Nanobody designs against a RelE family toxin

Target, a type II toxin-antitoxin system RelE family toxin from Roseobacteraceae: MKFEILFRSAAMKQFQALSKTDQRLVAAKIDKLGEDASPAGSKKLKGHDSLWRIRSGSLRVVYLQPDSEGRIFILKIGNRGRIYRNL

Starting nanobody: QVQLAETGGGLVQPGGARTLSCAASESVTKFLYLGWYRQAPGKPRELVAEIIRRIGTQYGDSLKGRFTISRDNAANTVNLQMNNLAPEDTALYYCNAEVHRDGRWYDYWGQGTQVTVSS

In silico complex, binder last:
């Protein structure tokens, strides 16, 4: 079973603003979510049943576990200190 | 191991159009990045367009709208439609494919196809 990856507009802008090197590393991690919504190194965030994150170096990708239609929404991409604000 | 072969280059009048095609020796769905770069004499190689698996497409600055990348899984090609060509688009165009496997990046390039825009 494969999941569809969708980006909220803010997350797509954050991805596009990354350096080329960081984009490639993050892209590999996001691509893996399409096959496994809870890969090794993923972590559920406190206070939300479906809210999870994966790491790529100093960067974090915050996403929701798949909905009933098999869609994973990428909500935020950024550094640890800023990314958890306004969740 | 992976071979990429570009076709479709040549001489084009200003304002003209051209489609470049890149045939891959392995399935084009295998690549995390699949796309086109270009290099004009005396300038650095630059991104033209790329497809990032499960994420979407990206274009070089000011090329979106004139250039369109597509993947044809049945033909096993990645194609670049170029419209309203100008002398500034004259370059050697390279097909590029990248995979990430077992923690390593593998990067493949074609030999390039020349597009020349002249009056």
């Amino acid at each position: 079973m494969k999941f569809e990856i969708l980006f909220r507009s803010a997350a797509m802008k954050q991805f596009q603003a990354l350096s080329k090197t960081d984009q490639r590393l993050v892209a590999a991690k996001i691509d893996k979510l399409g096959e496994d919504a809870s890969p090794a190194g993923s972590k559920k965030l406190k206070g939300h049943d479906s809210l999870w994150r994966i790491r790529s170096g100093s960067l974090r990708v915050v996403y929701l576990q798949p909905d009933s239609e098999g869609r994973i929404f990428i909500l935020k991409i950024g550094n640890r200190g800023r990314i958890y604000r306004n969740l | 191991q992976v071979q990429l072969a570009e076709t479709g280059g040549g001489l084009v009048q200003p304002g003209g159009a051209r489609t470049l095609s890149c045939a891959a020796s392995e399935s084009v769905t295998k690549f995390l990045y699949l796309g086109w770069y270009r290099q004009a004499p005396g300038k650095p190689r630059e991104l033209v367009a790329e497809i990032i698996r499960r994420i979407g497409t990206q274009y070089g600055d000011s090329l979106k709208g004139r250039f369109t990348i597509s993947r044809d899984n049945a033909a096993n090609t990645v194609n670049l439609q170029m419209n309203n060509l100008a002398p500034e688009d004259t370059a050697l165009y390279y097909c590029n494919a990248e995979v990430h496997r077992d923690g390593r990046w593998y990067d493949y390039w074609g030999q390039g196809t020349q597009v020349t825009v002249s009056s």

The site combined hydrophobic target residues, including Ile5, Phe7, Phe15, Ala27 and Ala28, with charged Lys20, Arg24 and Asp31. All structures and shifts in binding were predicted, not measured. Numbering is sequential along each chain, not an antibody scheme. Every change was in the binder, and each mutant was built on the reference, the best design so far.

The first mutant combined I55V and W105F. In CDR2, Ile55 had rested against the target's Phe7, Phe15, Ala27 and Ile30, while Trp105 in CDR3 had covered target Arg24 and Ala28. The variant showed greatly reduced predicted binding. No reliable pose emerged to explain why, and both changes were dropped.

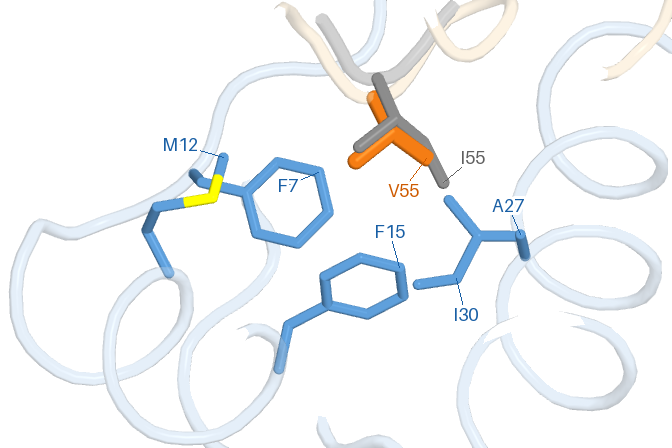
I55V beside target Phe7, Phe15, Ala27 and Ile30, with the old side chain gray, the new one orange and target residues blue. These views use one predicted model apiece and draw its polar contacts as dashes; only those that persist from model to model count as bonds in the text.

I55V was next paired with E98T, replacing a CDR3 glutamate salt-bridged to target Arg24. With these applied, predicted binding was enhanced, and both were kept. Val55 retained target Phe7, Phe15 and Ala27. Thr98 hydrogen-bonded to Arg24, which gained a salt bridge from binder Asp107, and binder Arg54 gained a hydrogen bond to target Asp31's backbone. The new polar pairings may have helped.

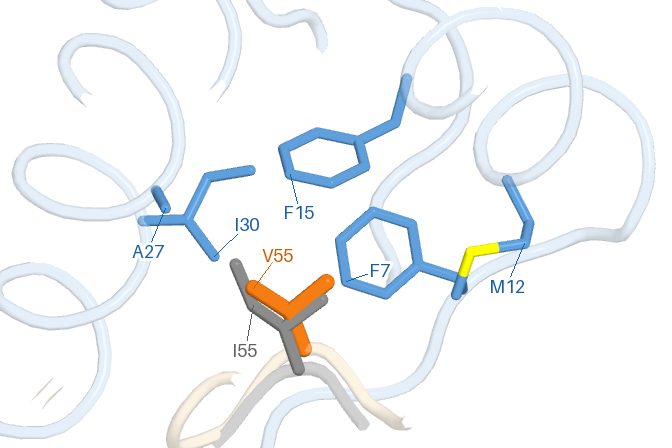
I55V with target Phe7, Phe15, Ala27 and Ile30.

R101A replaced a CDR3 arginine with no steady target contact, while W105F shrank the ring now lying on target Arg24, Leu25 and Ala28. Introducing them raised predicted binding, and both were carried forward. Phe105 covered the same residues and Ala101 stayed clear, so these contacts did not explain the gain. The reference now held both changes from the first mutant, showing how much context could matter.

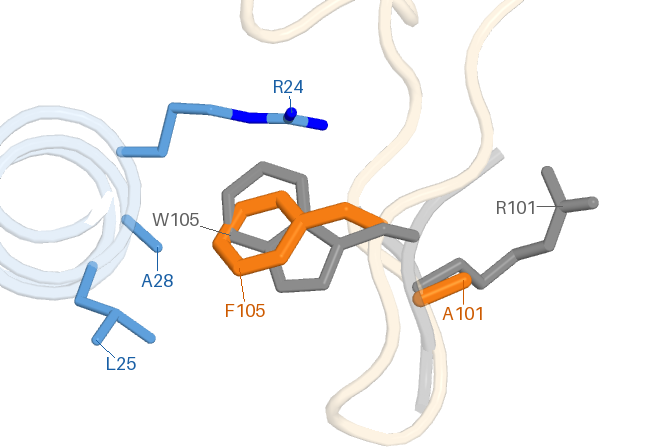
W105F and R101A with target Arg24, Leu25 and Ala28.

Another mutant carried I52F, R54Y, V55W and F105D. Ile52 and Val55 had shared target Phe15, Arg54 had salt-bridged target Asp31 and Glu35, and Phe105 had covered its helical patch. Computed affinity decreased sharply against the reference, with no dependable pose. Larger rings may have crowded CDR2, and aspartate was probably a poor cover for nonpolar surface.

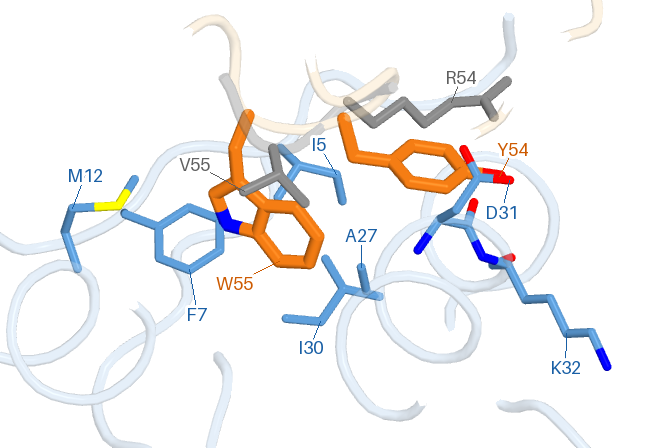
R54Y and V55W, laid onto the reference pose, near target Ile5, Phe7 and Asp31.

Y33W altered a CDR1 ring lying on target Arg24 and Ala27. It came with R54Q, V55I and F105M, at residues facing target Asp31, Phe7 and Leu25 respectively. Modelled binding was severely impaired. Ile55 reached more hydrophobic surface, but Trp33 left Ala27, Gln54 made no salt bridges and Met105 kept only Arg24. Those losses together probably outweighed the added packing.

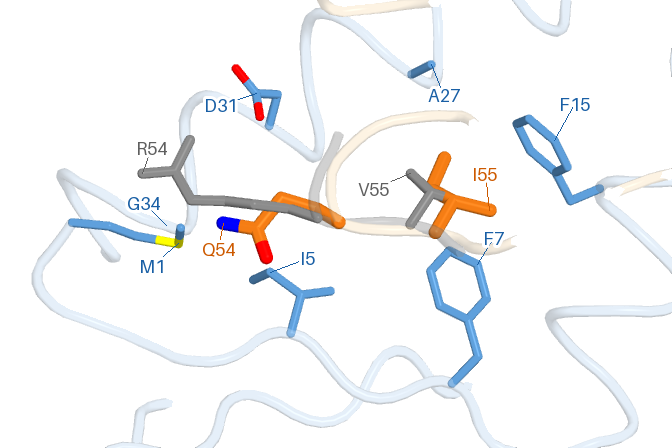
R54Q and V55I with target Ile5, Phe7, Phe15 and Asp31.

L32I changed a CDR1 leucine touching target Ala28 and Asp31, and D107Y replaced the salt-bridge partner of target Arg24. Predicted binding strength seemed far lower than for the reference. Ile32 shifted to target Ala27 and Ala28, while Tyr107 merely leaned on Arg24. Losing the charge pair was a plausible cause, though it was not isolated.

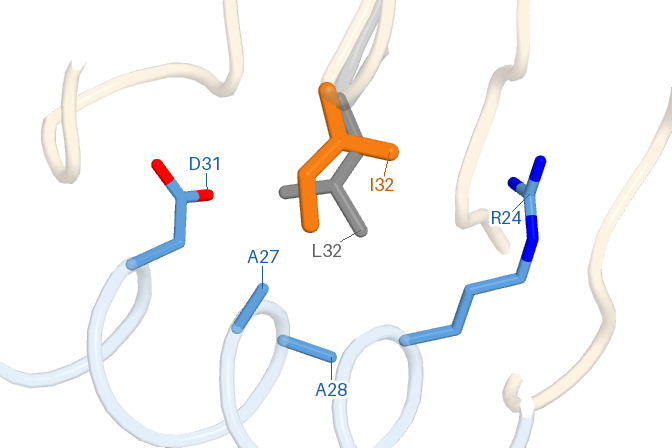
L32I with target Ala27, Ala28 and Asp31.

F105L and D107G replaced the ring over target Arg24, Leu25 and Ala28 and the acid paired with Arg24. This variant showed much weaker computed binding. Leu105 reached only Arg24 and Gly107 made no lasting contact. A hydrogen bond from binder Thr98 to Arg24 apparently could not make up for the lost packing and charge.

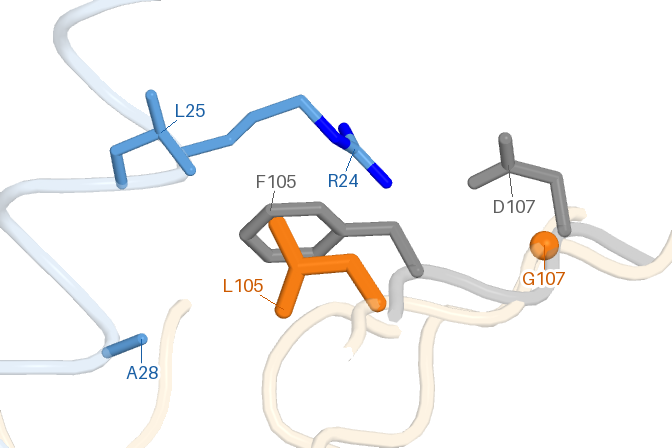
F105L and D107G with target Arg24, Leu25 and Ala28.

R53F replaced a CDR2 arginine salt-bridged to target Asp31, and F105R replaced the ring beside target Arg24. With both applied, predicted binding was heavily reduced and the pose was uncertain. The pair presumably left Asp31 short of a positive partner while placing like charge next to Arg24.

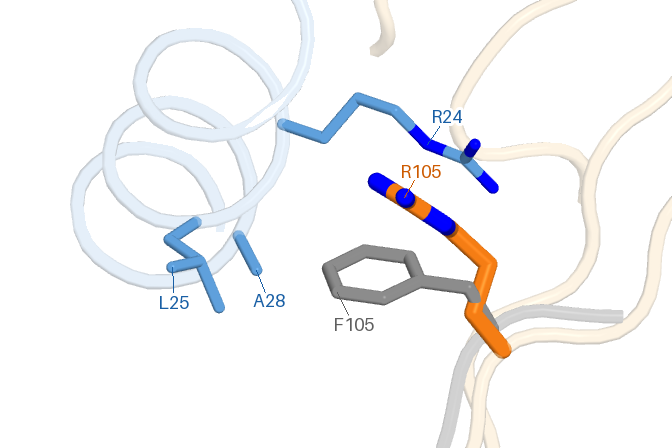
F105R, laid onto the reference pose, with target Arg24, Leu25 and Ala28.

I52M changed the residue resting on target Phe15, and T98D one that now only grazed target Arg24. Introducing them lowered modelled binding greatly and gave no convincing pose. An acid near Arg24 might have looked favorable, and flexible methionine may have fitted Phe15 less well than branched isoleucine, but no contacts were available to settle the cause.

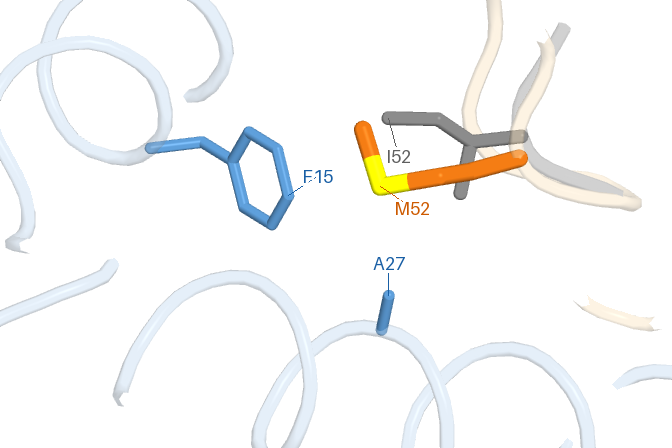
I52M with target Phe15 and Ala27.

I52W, R54N, Q58H and D107W followed. The old residues had, respectively, touched target Phe15, salt-bridged Asp31 and Glu35, hydrogen-bonded to Gln23 and paired with Arg24. Predicted affinity fell far below that of the reference, and the complex could not be placed reliably. Adding bulk while removing so many polar partners was probably too disruptive.

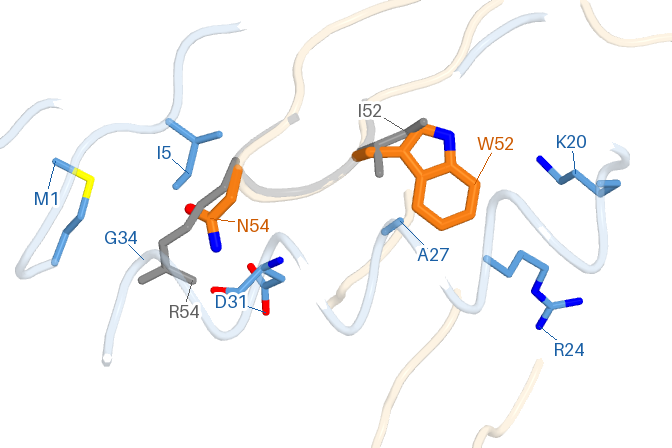
R54N and I52W, laid onto the reference pose, near target Ile5, Ala27 and Asp31.

The next mutant carried V28I, Y33F, R53K and R54S. Binder Val28 had no steady contact, Tyr33 lay on target Arg24 and Ala27, and both arginines paired with target Asp31, Arg54 also with Glu35. Computed binding was improved, and all four changes joined the reference. Phe33 spread onto target Lys20 and Gln23, and binder framework Tyr37 gained a hydrogen bond to Lys20. Lys53 kept the Asp31 salt bridge, Ser54 hydrogen-bonded to Asp31, and Val55 reached target Met12. Ile28 stayed clear. Closer seating was a likely reason, though no single change could be credited.

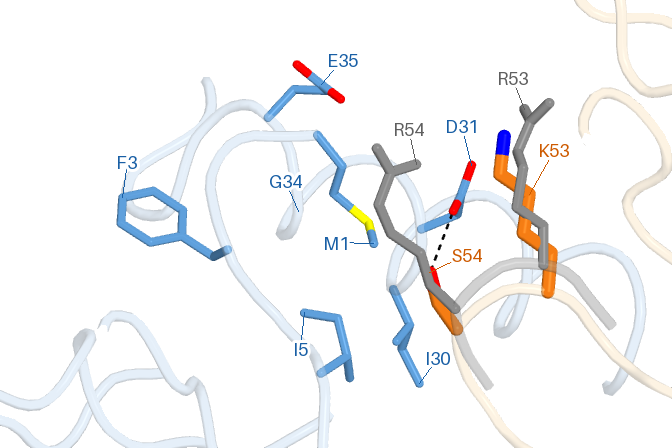
R54S and R53K with target Ile5, Asp31 and Glu35.

F33D, I52G, K53H and S54I replaced the ring along the target helix, the contact with target Phe15 and both polar partners of target Asp31. Predicted binding strength seemed far below the reference's, and no trustworthy pose was found. Stripping hydrophobic packing and polar anchors together probably left too little to hold the site.

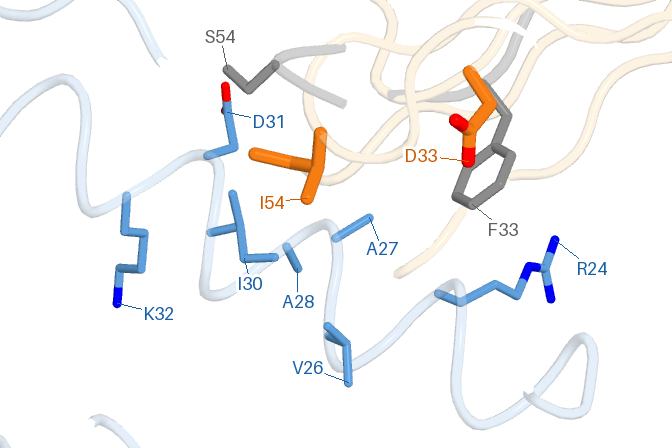
S54I and F33D, laid onto the reference pose, near target Arg24, Ala27 and Asp31.

K53M changed the lysine paired with target Asp31, and T57A a CDR2 residue that just brushed target Gln16. The variant showed reduced predicted binding. Met53 still touched Asp31 but could not form a salt bridge, Ala57 remained peripheral, and binder Val55 lost target Ala27. The missing positive charge was the likeliest explanation.

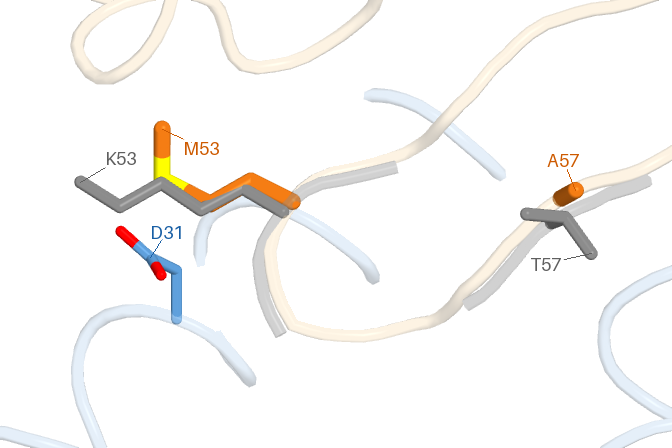
K53M and T57A with target Asp31.

L32M and I52D altered residues lying on target Ala27 and Ala28 and on target Phe15, respectively. With these applied, modelled binding was greatly reduced, without a credible pose. Burying a carboxylate against the Phe15 ring would probably be costly, although Met32 may also have contributed.

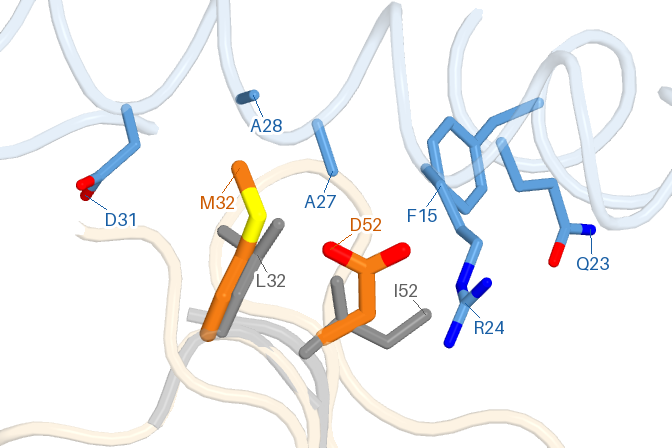
L32M and I52D, laid onto the reference pose, with target Phe15, Ala27 and Ala28.

V55P and G56S changed neighbors in CDR2. Val55 had nestled among target Phe7, Met12, Phe15 and Ala27, while Gly56 skimmed Met12. Introducing them lowered predicted binding sharply. Pro55 kept only Phe7, Ser56 drifted toward target Glu4 and Ile5, and the hydrogen bonds to target Lys20 and Gln23 disappeared. Restricting the backbone probably reshaped the loop and shifted the binder.

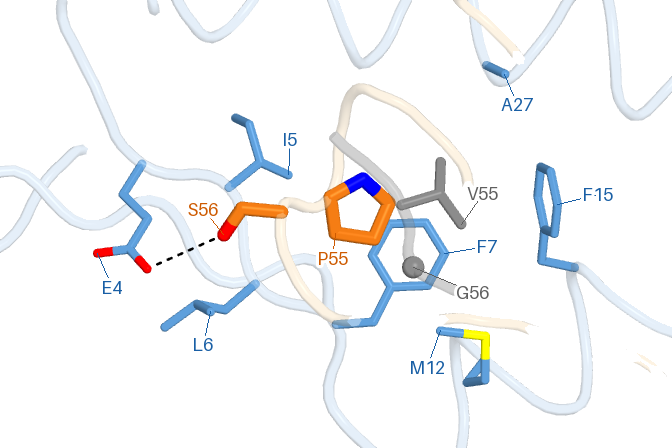
V55P and G56S with target Phe7, Met12, Phe15 and Ala27.

L32F enlarged the residue on target Ala27 and Ala28, while F33Y restored a hydroxyl to the ring spanning target Lys20, Gln23, Arg24 and Ala27. Computed affinity decreased steeply from the reference. Phe32 added target Asp31, but Tyr33 kept only Lys20 and Arg24, and binder His100 and Phe105 both left target Ala28. Tyr33 had been tolerated earlier, so bulky Phe32 may have pushed CDR3 away.

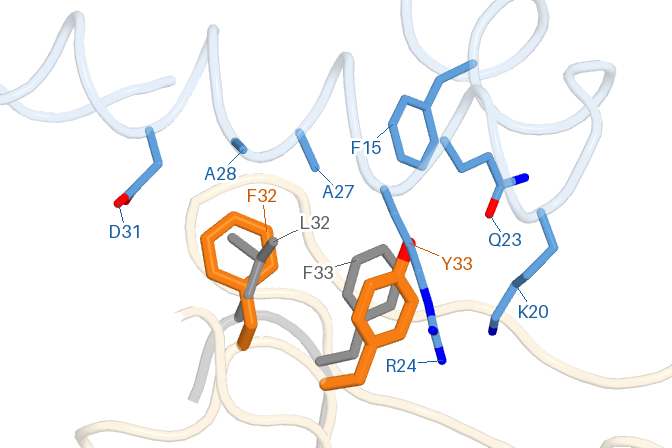
F33Y and L32F with target Lys20, Arg24, Ala27 and Ala28.

T57I and Q58P replaced a residue grazing target Gln16 and the hydrogen-bond partner of target Gln23. Predicted binding was impaired. Ile57 made no steady contact, while Pro58 touched target Phe15 and formed a backbone hydrogen bond to Gln16. These apparently did not repay the lost bonds from binder Gln58 to Gln23 and from binder Tyr37 to target Lys20.

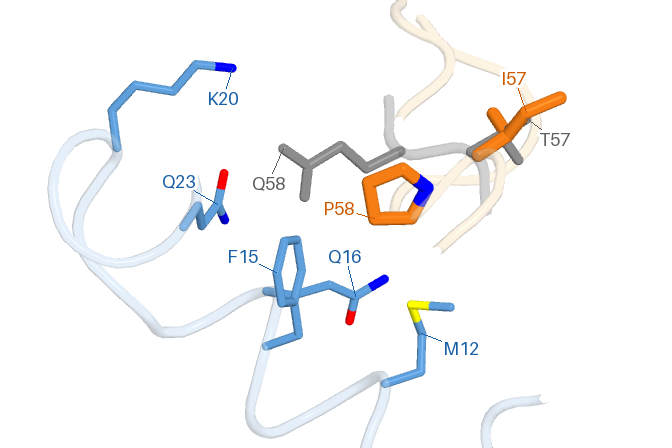
Q58P and T57I with target Phe15, Gln16, Lys20 and Gln23.

S54R reverted the serine touching target Ile5 and Asp31, and R104D reversed a CDR3 charge with no steady target contact. Predicted binding strength seemed about level with the reference, which was retained. Arg54 regained salt bridges to target Asp31 and Glu35, Asp104 stayed clear, and binder Val55 lost target Ala27. Extra polar contacts may have been offset by looser packing.

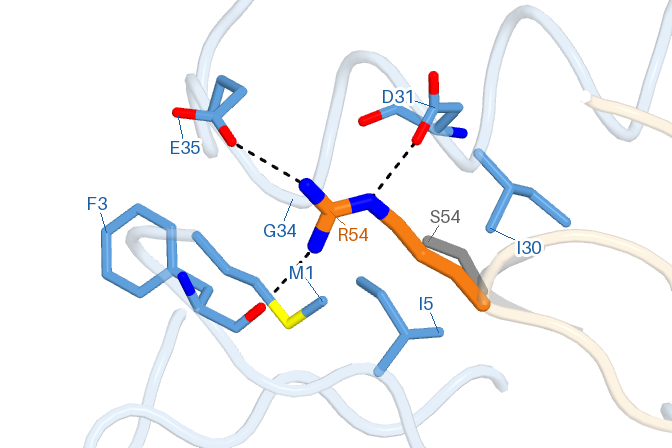
S54R with target Phe3, Ile5, Asp31 and Glu35.

F33M and F105I replaced the two rings flanking target Arg24, alongside S54V at the hydrogen bond to target Asp31 and V55I against target Phe7 and Phe15. The variant showed far weaker modelled binding. Ile105 kept the old contacts and Val54 added hydrophobic ones, but the hydrogen bond was gone, Met33 lost target Lys20 and Ala27, and Ile55 also lost Ala27. Aliphatic packing apparently could not replace the rings and hydroxyl.

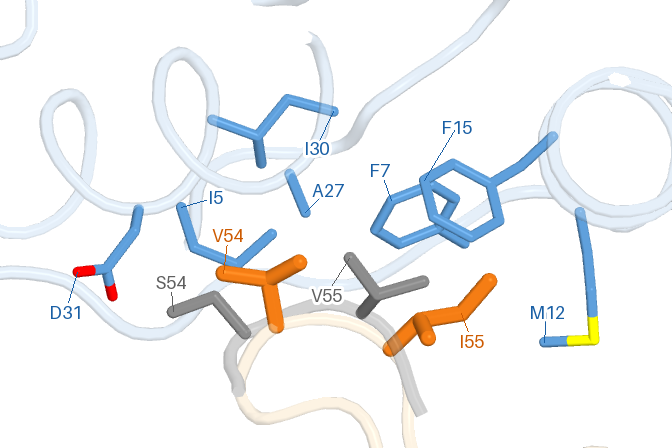
S54V and V55I with target Phe7, Phe15, Ala27 and Asp31.

The best design overall carried V28I, Y33F, R53K, R54S, I55V, E98T, R101A and W105F. It was predicted to bind far better than the start, with a confidently modelled interface.

Final sequence: QVQLAETGGGLVQPGGARTLSCAASESITKFLFLGWYRQAPGKPRELVAEIIKSVGTQYGDSLKGRFTISRDNAANTVNLQMNNLAPEDTALYYCNATVHADGRFYDYWGQGTQVTVSS

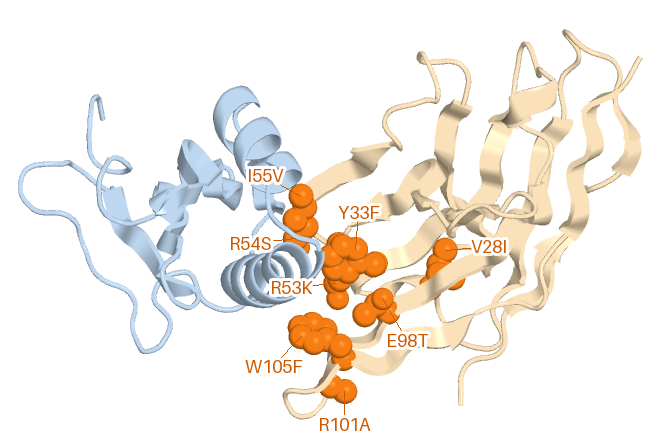
The final complex, with the target pale blue, the binder pale orange and side chains differing from the start as orange spheres.

The predictions favored compact hydrophobic side chains at binder positions 52 and 55, isoleucine and valine, against the target surface around Phe7, Met12 and Phe15. Along the target helix they favored leucine at binder position 32 and phenylalanine at 33 and 105, with binder His100 beside target Ala28. Polar partners framed this packing. Target Asp31 was best served by a positive residue at binder position 53 and a hydrogen-bond donor, serine or arginine, at 54. Binder Asp107 paired with target Arg24, binder Glu50 and Tyr37 with target Lys20, and binder Gln58 with target Gln23.

The predictions disfavored mutants that put bulky rings at binder positions 32, 52 or 55, proline at 55 or 58, or charge at 33, 52 or 105, and those that gave up the salt bridges from 53 or 107. Because changes always came in groups, these preferences were inferences from combinations rather than tests of single residues.